# A helical minibinder against a Burkholderia histidine kinase

The surface this binder covers on its target, a histidine kinase from Burkholderia, is built from helices bordered by loops and strands. It mixes aliphatic and aromatic side chains with polar groups and exposed backbone. All structures and binding effects described here are computed, and none has been measured.

Target sequence: MGKFSVRTVFAYDWPLTLAGMEHIAASGSAIELVGVYSTTPELVASFGVVDCDVVLADYSMRGDRRFDGIALFEWLRRTRPDVGIVALVADESPVILRSILAYGGVSIVSKFDEVGHIVTAIHSGYSGGCYLSPLVRRAIESSCEGEPTKLSAREIEVIRLYLAGIPIKTIAERLNKGKQTVSAQKISAMKKLGVNNDVELVQHAAGLGLGLVPVRSGSARANARHVARLDE

Starting binder sequence: NKKKKIKKLKREFLNLLWILFFLYEKLSERSNKKQKKKAKEFKKMIKALMKGKDDEEAIKKAIKKAKRLKKKFKKALKQ

The predicted pose of the binder on its target:
Amino acid sequence: MGKFSVRTVFAYDWPLTLAGMEHIAASGSAIELVGVYSTTPELVASFGVVDCDVVLADYSMRGDRRFDGIALFEWLRRTRPDVGIVALVADESPVILRSILAYGGVSIVSKFDEVGHIVTAIHSGYSGGCYLSPLVRRAIESSCEGEPTKLSAREIEVIRLYLAGIPIKTIAERLNKGKQTVSAQKISAMKKLGVNNDVELVQHAAGLGLGLVPVRSGSARANARHVARLDE
Amino acid sequence: NKKKKIKKLKREFLNLLWILFFLYEKLSERSNKKQKKKAKEFKKMIKALMKGKDDEEAIKKAIKKAKRLKKKFKKALKQ
């Protein structure tokens, strides 16, 4: 009918949840889903076809190596500053959450919060605001001490993979970059964190919650779902 | 009033539905064949729950079914 609605694109790699968001939008939330996409390449391509006010995208969404994780949100901020961004997150470390927040203009909602917070974040993004769901706020507040650390998206992904025990060579292969490039990104991250060796890196990351998320070790499936690709 | 009660019930149902999507993802990611088979079974039940419901009694029935399915998910995740 002629009621106000926020034109929203939803990107999530589980088809059942994509269909579920259509159900949520239809229930009087003032959200109009103008596109639903199961991969980041589909989402990126949609901006040539559909016009939207807000993008709701899963942080963990599988991409084609160029638009995973923070790289997707960085691209959106750069190419569509007019579009509100809502990042849907699960058990992401506080360093990751703070890095998303540091881009500015990105709302963050935990998958574990009540679904109404997604609706609130979408409307906040339409109004130019930035919304943090309760669990996200709690995670950031409970672990934050001292000065903020701003690692680049590339640096965060490299450090996360390295702390999960993945060798630099394998990280380079996953990210489609040279081994020296990945090593330089690790070194750059270590300088920003104020650490001089791997022992300090592990100790510092543990204190910030970075690297506490388990990764499938020794498995051929270690690269499933989350391959970060950083392009300039 | 009656419209307010239906709105509250719809909100409760949507929250349950959202939880079920996440439980489905968790169960589907398990390597156990029994858990994967249960996930496929429960997916069909979730899809049935997503059929439109506008009256108070239908929503109440959907909430009861969703709560039972949530318990089935949690039991299957323990296996």

The binder lays its first helix across this surface, while its second helix touches the edge, at target Leu16 and His23. Each mutant is built on the running best, initially the starting design, and compared with it. Swaps always name binder residues.

## Glu25Val/Met50His

Glu25 hydrogen-bonds to target Tyr12 and Thr17 and packs against Tyr12 and Trp14. Met50 makes a backbone hydrogen bond to target His23. The predicted effect of this mutant is to reduce binding sharply.

No reliable complex emerges. Valine cannot supply glutamate's hydrogen bonds, a plausible cause, although His50 may share the blame.

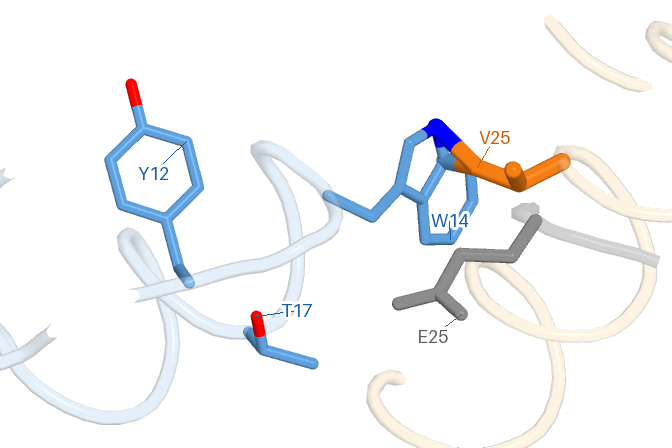
Glu25Val beside target Tyr12, Trp14 and Thr17, with the old side chain gray, the new one orange and target residues blue. Throughout, dashed lines are the polar contacts of just the one model drawn; the text goes by what most predictions agree on, which may be fewer bonds.

## Ile19Gln/Ser28Ala

Ile19 has no persistent target contact, and Ser28 rests on target Trp14. Against the running best, this pair is predicted to bind better, and both swaps are carried forward.

Ala28 still rests on Trp14, Gln19 stays clear of the target, and binder Phe22 loses target Phe112. The contacts do not explain the gain. Alanine may stabilize the helix, or glutamine may suit an exposed position.

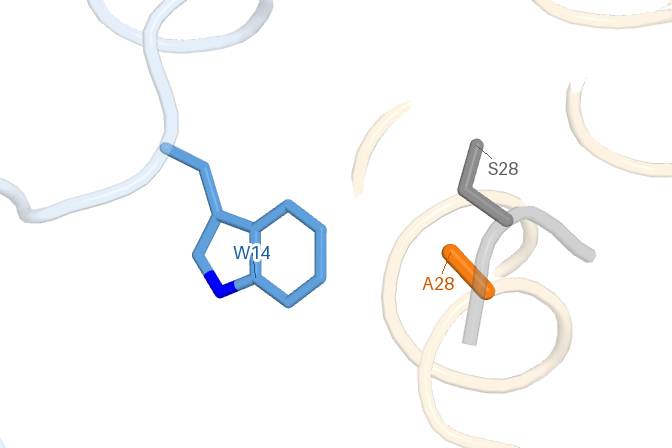
Ser28Ala beside target Trp14.

## Asn15Met/Glu25Asn

Asn15 packs against target Glu114 and hydrogen-bonds to the backbone of Val115, while Glu25 bonds to target Tyr12 and Thr17. The binder bearing these swaps is expected to stick far less well than the running best.

Its placement becomes uncertain. Methionine lacks the amide of Asn15, and asparagine reaches less far than Glu25, so either polar anchor may have failed.

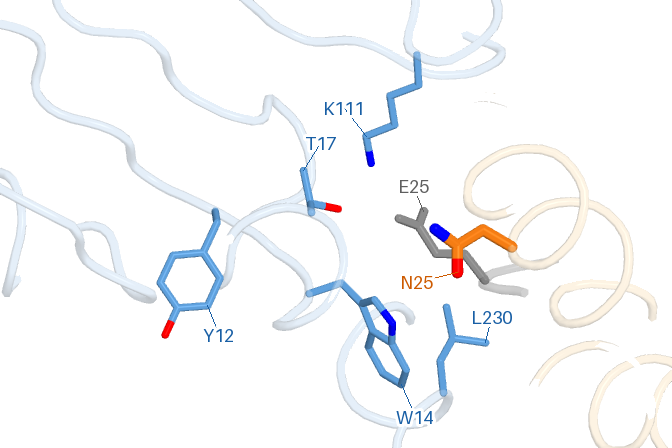
Glu25Asn with target Tyr12, Trp14, Thr17, Lys111 and Leu230.

## Asn15Leu/Trp18Ile/Tyr24Glu/Glu29Gln

Trp18 sits among target Thr17, Met21, Ile24, Leu88, Val115 and Ile118 and hydrogen-bonds to the Lys111 backbone. Asn15 bonds to target Val115, Tyr24 covers Trp14 and Leu16, and Glu29 touches Trp14. Modelling suggests much poorer binding.

No convincing arrangement is found. Isoleucine probably underfills the largely hydrophobic pocket and cannot donate the indole's hydrogen bond, but its effect is not isolated.

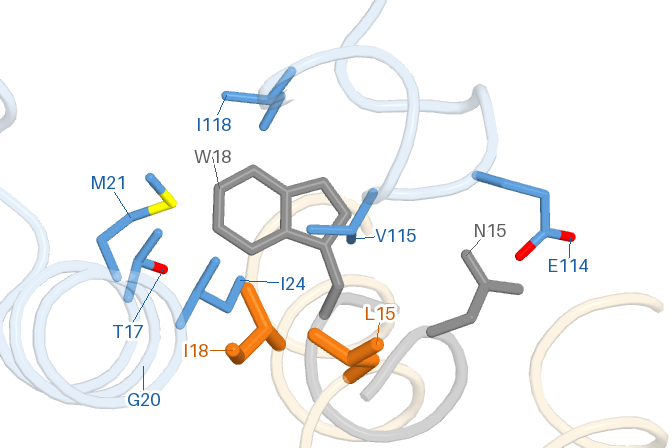
Trp18Ile and Asn15Leu with target Thr17, Gly20, Met21, Ile24, Glu114, Val115 and Ile118.

## Phe21Tyr/Phe22Ile

Phe21 lies over target Leu16, Thr17 and Gly20, and Phe22 now touches target Tyr12 and Lys111. These swaps are predicted to weaken binding greatly.

Tyr21 keeps the same neighbors and Ile22 meets target Lys111 and Phe112, but the binder shifts. Glycine lets a helix approach closely, perhaps leaving little room for an added hydroxyl.

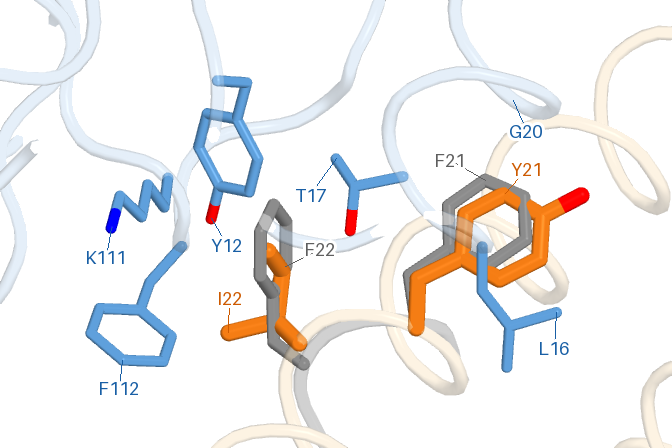
Phe21Tyr and Phe22Ile with target Tyr12, Leu16, Thr17, Gly20, Lys111 and Phe112.

## Phe21Tyr/Glu29Arg

Phe21 covers the patch around target Gly20, and Glu29 leans on target Trp14. Compared with the running best, the computed binding is worse.

Both new residues keep those partners, and binder Leu14 and Met50 gain target His23 and Ala19, respectively. Binder Trp18, however, loses target Leu88 and its bond to Lys111. Tyr21 may lever the helix out of position, though the charge reversal could also contribute.

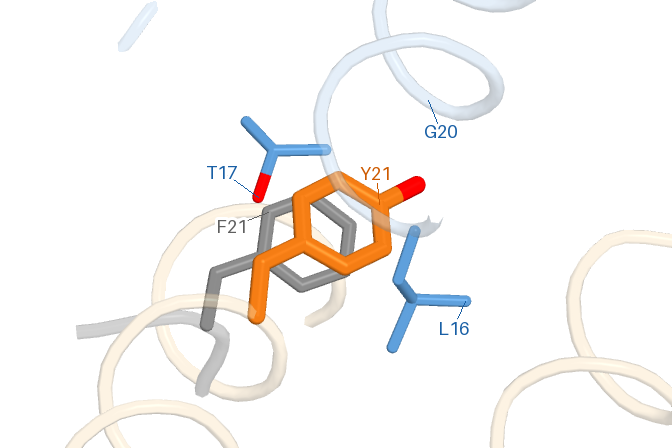
Phe21Tyr over target Leu16, Thr17 and Gly20.

## Lys7Glu/Asn15Arg/Tyr24Ser/Lys36Arg

Neither lysine keeps a target contact. Asn15 bonds to the target's Val115 backbone, and Tyr24 covers its Trp14 and Leu16. This binder is expected to hold on far more weakly than the running best.

It finds no dependable position. Arginine is probably too long to reproduce asparagine's bond, and serine gives up the aromatic surface.

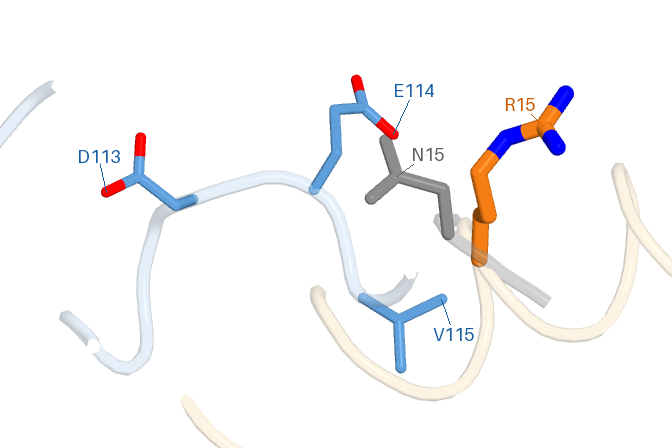
Asn15Arg beside target Asp113, Glu114 and Val115.

## Leu14Arg/Phe21Ala/Phe22Tyr/Ala28Leu

Leu14 touches target Ile24, Phe21 the Gly20 patch, Phe22 both Tyr12 and Lys111, and Ala28 the Trp14 ring. The calculations suggest much poorer binding.

The complex is poorly defined. Ala21 could leave a cavity, while Arg14 and Leu28 could crowd their neighbors.

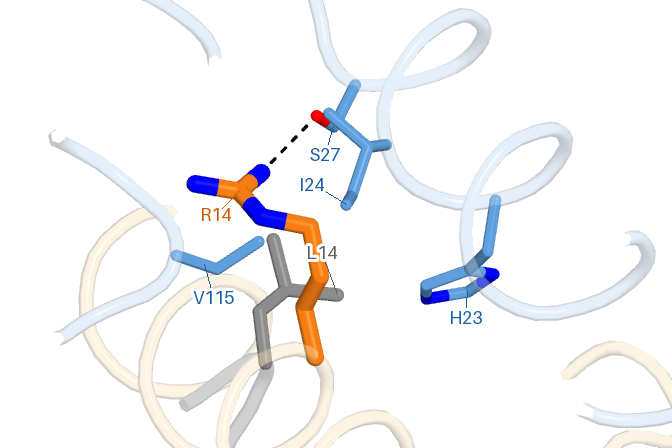
Leu14Arg with target His23, Ile24, Ser27 and Val115.

## Lys26Gln

Lys26 has no lasting contact with the target. This swap is predicted to do essentially nothing to binding, and the running best stands.

Gln26 also stays clear, suggesting that the charge here matters little.

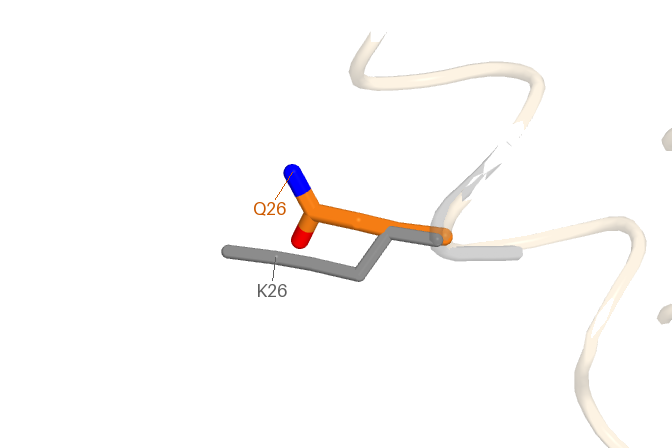
Lys26Gln, with no target residue near enough to be drawn.

## Glu25Val/Ala28Ser/Glu29Arg/Lys47Glu

Glu25, Ala28 and Glu29 all meet target Trp14, with Glu25 also bonding to Tyr12 and Thr17. Lys47 lies against target Leu16. Relative to the running best, predicted binding is far worse.

No trustworthy placement appears. Losing the Glu25 carboxylate is again a suspect, alongside the charge reversals and the return to serine.

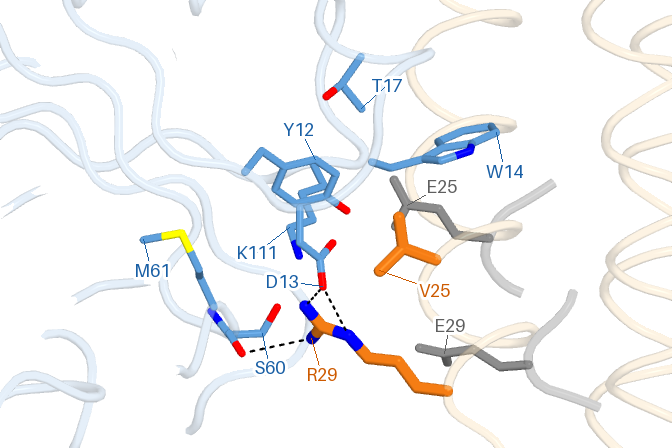
Glu25Val and Glu29Arg with target Tyr12, Asp13, Trp14, Thr17, Ser60, Met61 and Lys111.

## Asn15Asp/Leu17Val/Phe21Trp/Lys47Arg

Asn15 touches target Glu114 and Val115, Leu17 grazes His23, and Phe21 and Lys47 both meet Leu16. The binder bearing these swaps is modelled as sticking much less well.

Its orientation is unresolved. Asp15 would put a negative charge beside target Glu114, and Trp21 may be too bulky above Gly20.

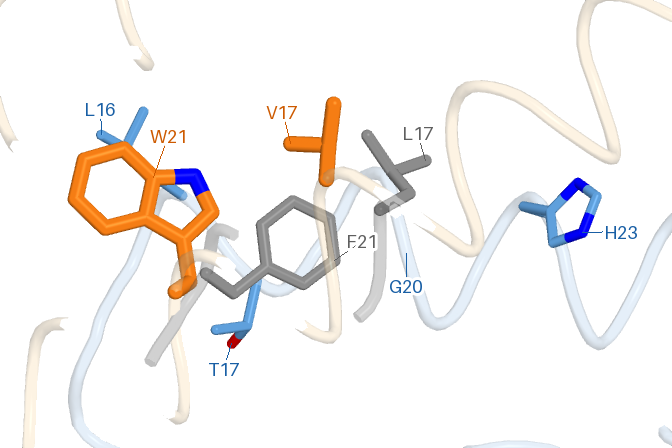
Phe21Trp and Leu17Val with target Leu16, Thr17, Gly20 and His23.

## Leu17Phe/Glu25Ile/Glu29Arg/Met50Arg

Leu17 brushes target His23, and Met50 now only skims Leu16, Gly20 and His23. Both glutamates touch target Trp14, and Glu25 bonds to Tyr12 and Thr17. Computation points to far poorer binding.

No credible complex forms. Isoleucine cannot replace those hydrogen bonds, though the other swaps all add bulk and may also interfere.

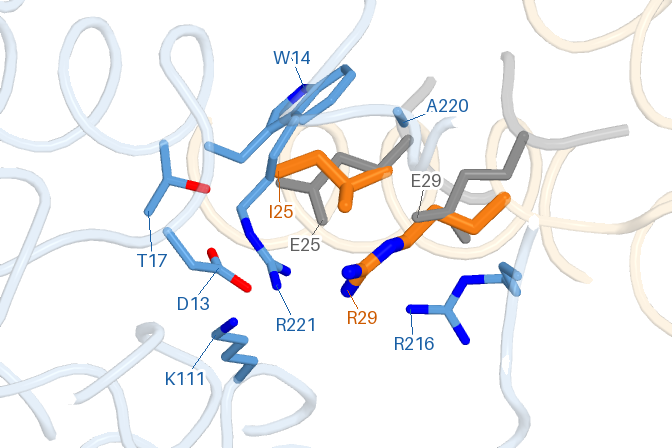
Glu25Ile and Glu29Arg with target Asp13, Trp14, Thr17, Lys111, Arg216, Ala220 and Arg221.

## Leu14Asn

Leu14 packs against target Ile24. The predicted effect of this swap is to improve binding, and it joins the running best.

Asn14 keeps that contact and adds a hydrogen bond to target Ser27. Binder Leu17 settles against target His23, while Trp18 loses Ile24. The new bond is the likely benefit, since a short amide suits this boundary between nonpolar and polar surface.

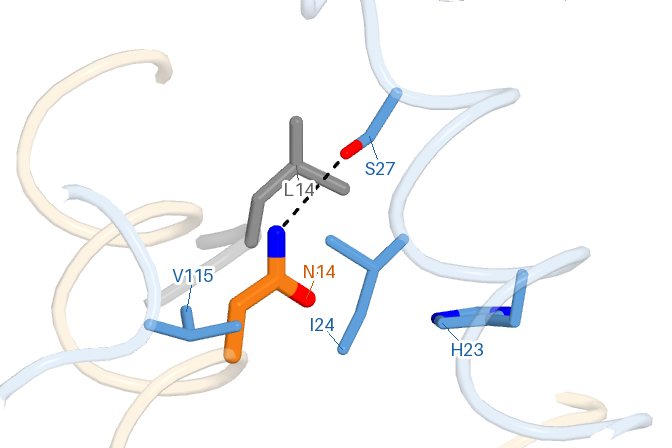
Leu14Asn with target His23, Ile24, Ser27 and Val115.

## Trp18Phe/Phe22Trp/Glu25Asn/Lys47Leu

Trp18 fills its pocket and bonds to target Lys111, which Phe22 also touches. Glu25 bonds to target Tyr12 and Thr17, and Lys47 meets Leu16. Against the running best, the expected binding is far worse.

The binder cannot be placed with certainty. Phe18 is aromatic but lacks the indole NH, and Asn25 may fall short of its partners.

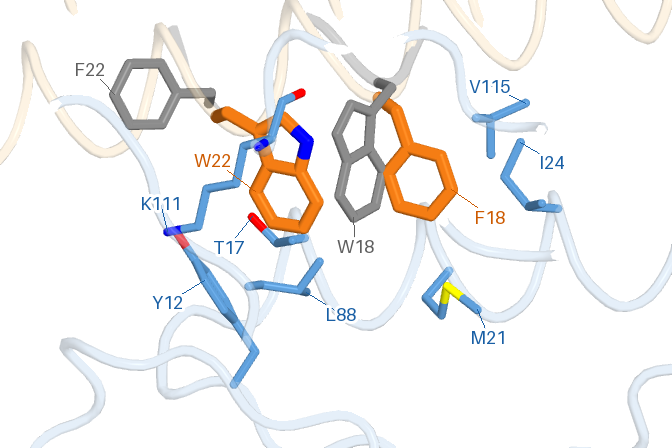
Trp18Phe and Phe22Trp with target Tyr12, Thr17, Met21, Ile24, Leu88, Lys111 and Val115.

## Phe13Lys/Phe21Leu/Phe22Ile/Lys26Gln

Phe13 grazes target His23, Phe21 covers Leu16, Thr17 and Gly20, and Phe22 touches Lys111. Lys26 has no regular partner. This binder is predicted to stick better than the running best, and all its swaps are kept.

Lys13 and Leu21 retain their predecessors' contacts, Ile22 adds target Phe112, and Gln26 brushes Phe112, Val227 and Leu230. Binder Leu17 gains target Ile24 and Met50 gains Ala19 and Gly20, while Glu25 loses its bond to Thr17. The smaller Leu21 may let the helices sit closer, though no swap can be credited alone. Ile22 fared badly alongside Tyr21, so either tyrosine was responsible there or context matters.

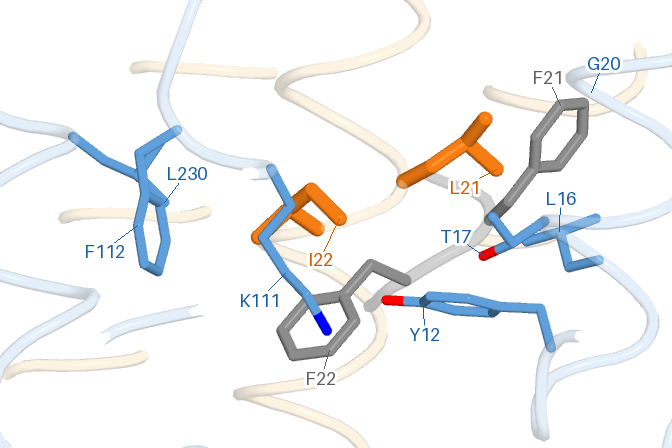
Phe21Leu and Phe22Ile with target Tyr12, Leu16, Thr17, Gly20, Lys111, Phe112 and Leu230.

## What the target wants from a binder

The best design overall carries Phe13Lys/Leu14Asn/Ile19Gln/Phe21Leu/Phe22Ile/Lys26Gln/Ser28Ala. Its complex is modelled with confidence, and it is predicted to bind far better than the starting design.

Final binder sequence: NKKKKIKKLKREKNNLLWQLLILYEQLAERSNKKQKKKAKEFKKMIKALMKGKDDEEAIKKAIKKAKRLKKKFKKALKQ

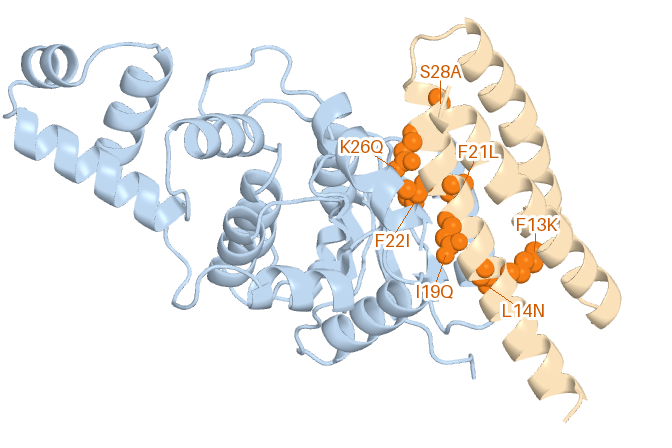
The final complex, with the target pale blue, the binder pale orange and the side chains that differ from the start as orange spheres.

The predictions favor keeping binder Trp18 in the hydrophobic pocket, bonded to the target's Lys111 backbone, with Asn15 bonding to Val115 and Glu25 to Tyr12. Every mutant that replaces one of these fares far worse, though always with other swaps present. The clearest single preference is for asparagine at binder position 14, within reach of target Ser27.

Around these anchors, the models favor moderate nonpolar side chains: Leu21 over target Gly20, and Ile22 against Lys111 and Phe112. Binder Tyr24, Ala28 and Glu29 cover target Trp14, while Ile46, Lys47 and Met50 line the edge from target Leu16 to His23. Binder positions 13, 19 and 26 accept polar residues. With the same caution about combined swaps, the predictions argue against tyrosine, tryptophan or alanine at position 21, arginine at 29, and any exchange of the anchors' hydrogen bonds for hydrophobic bulk.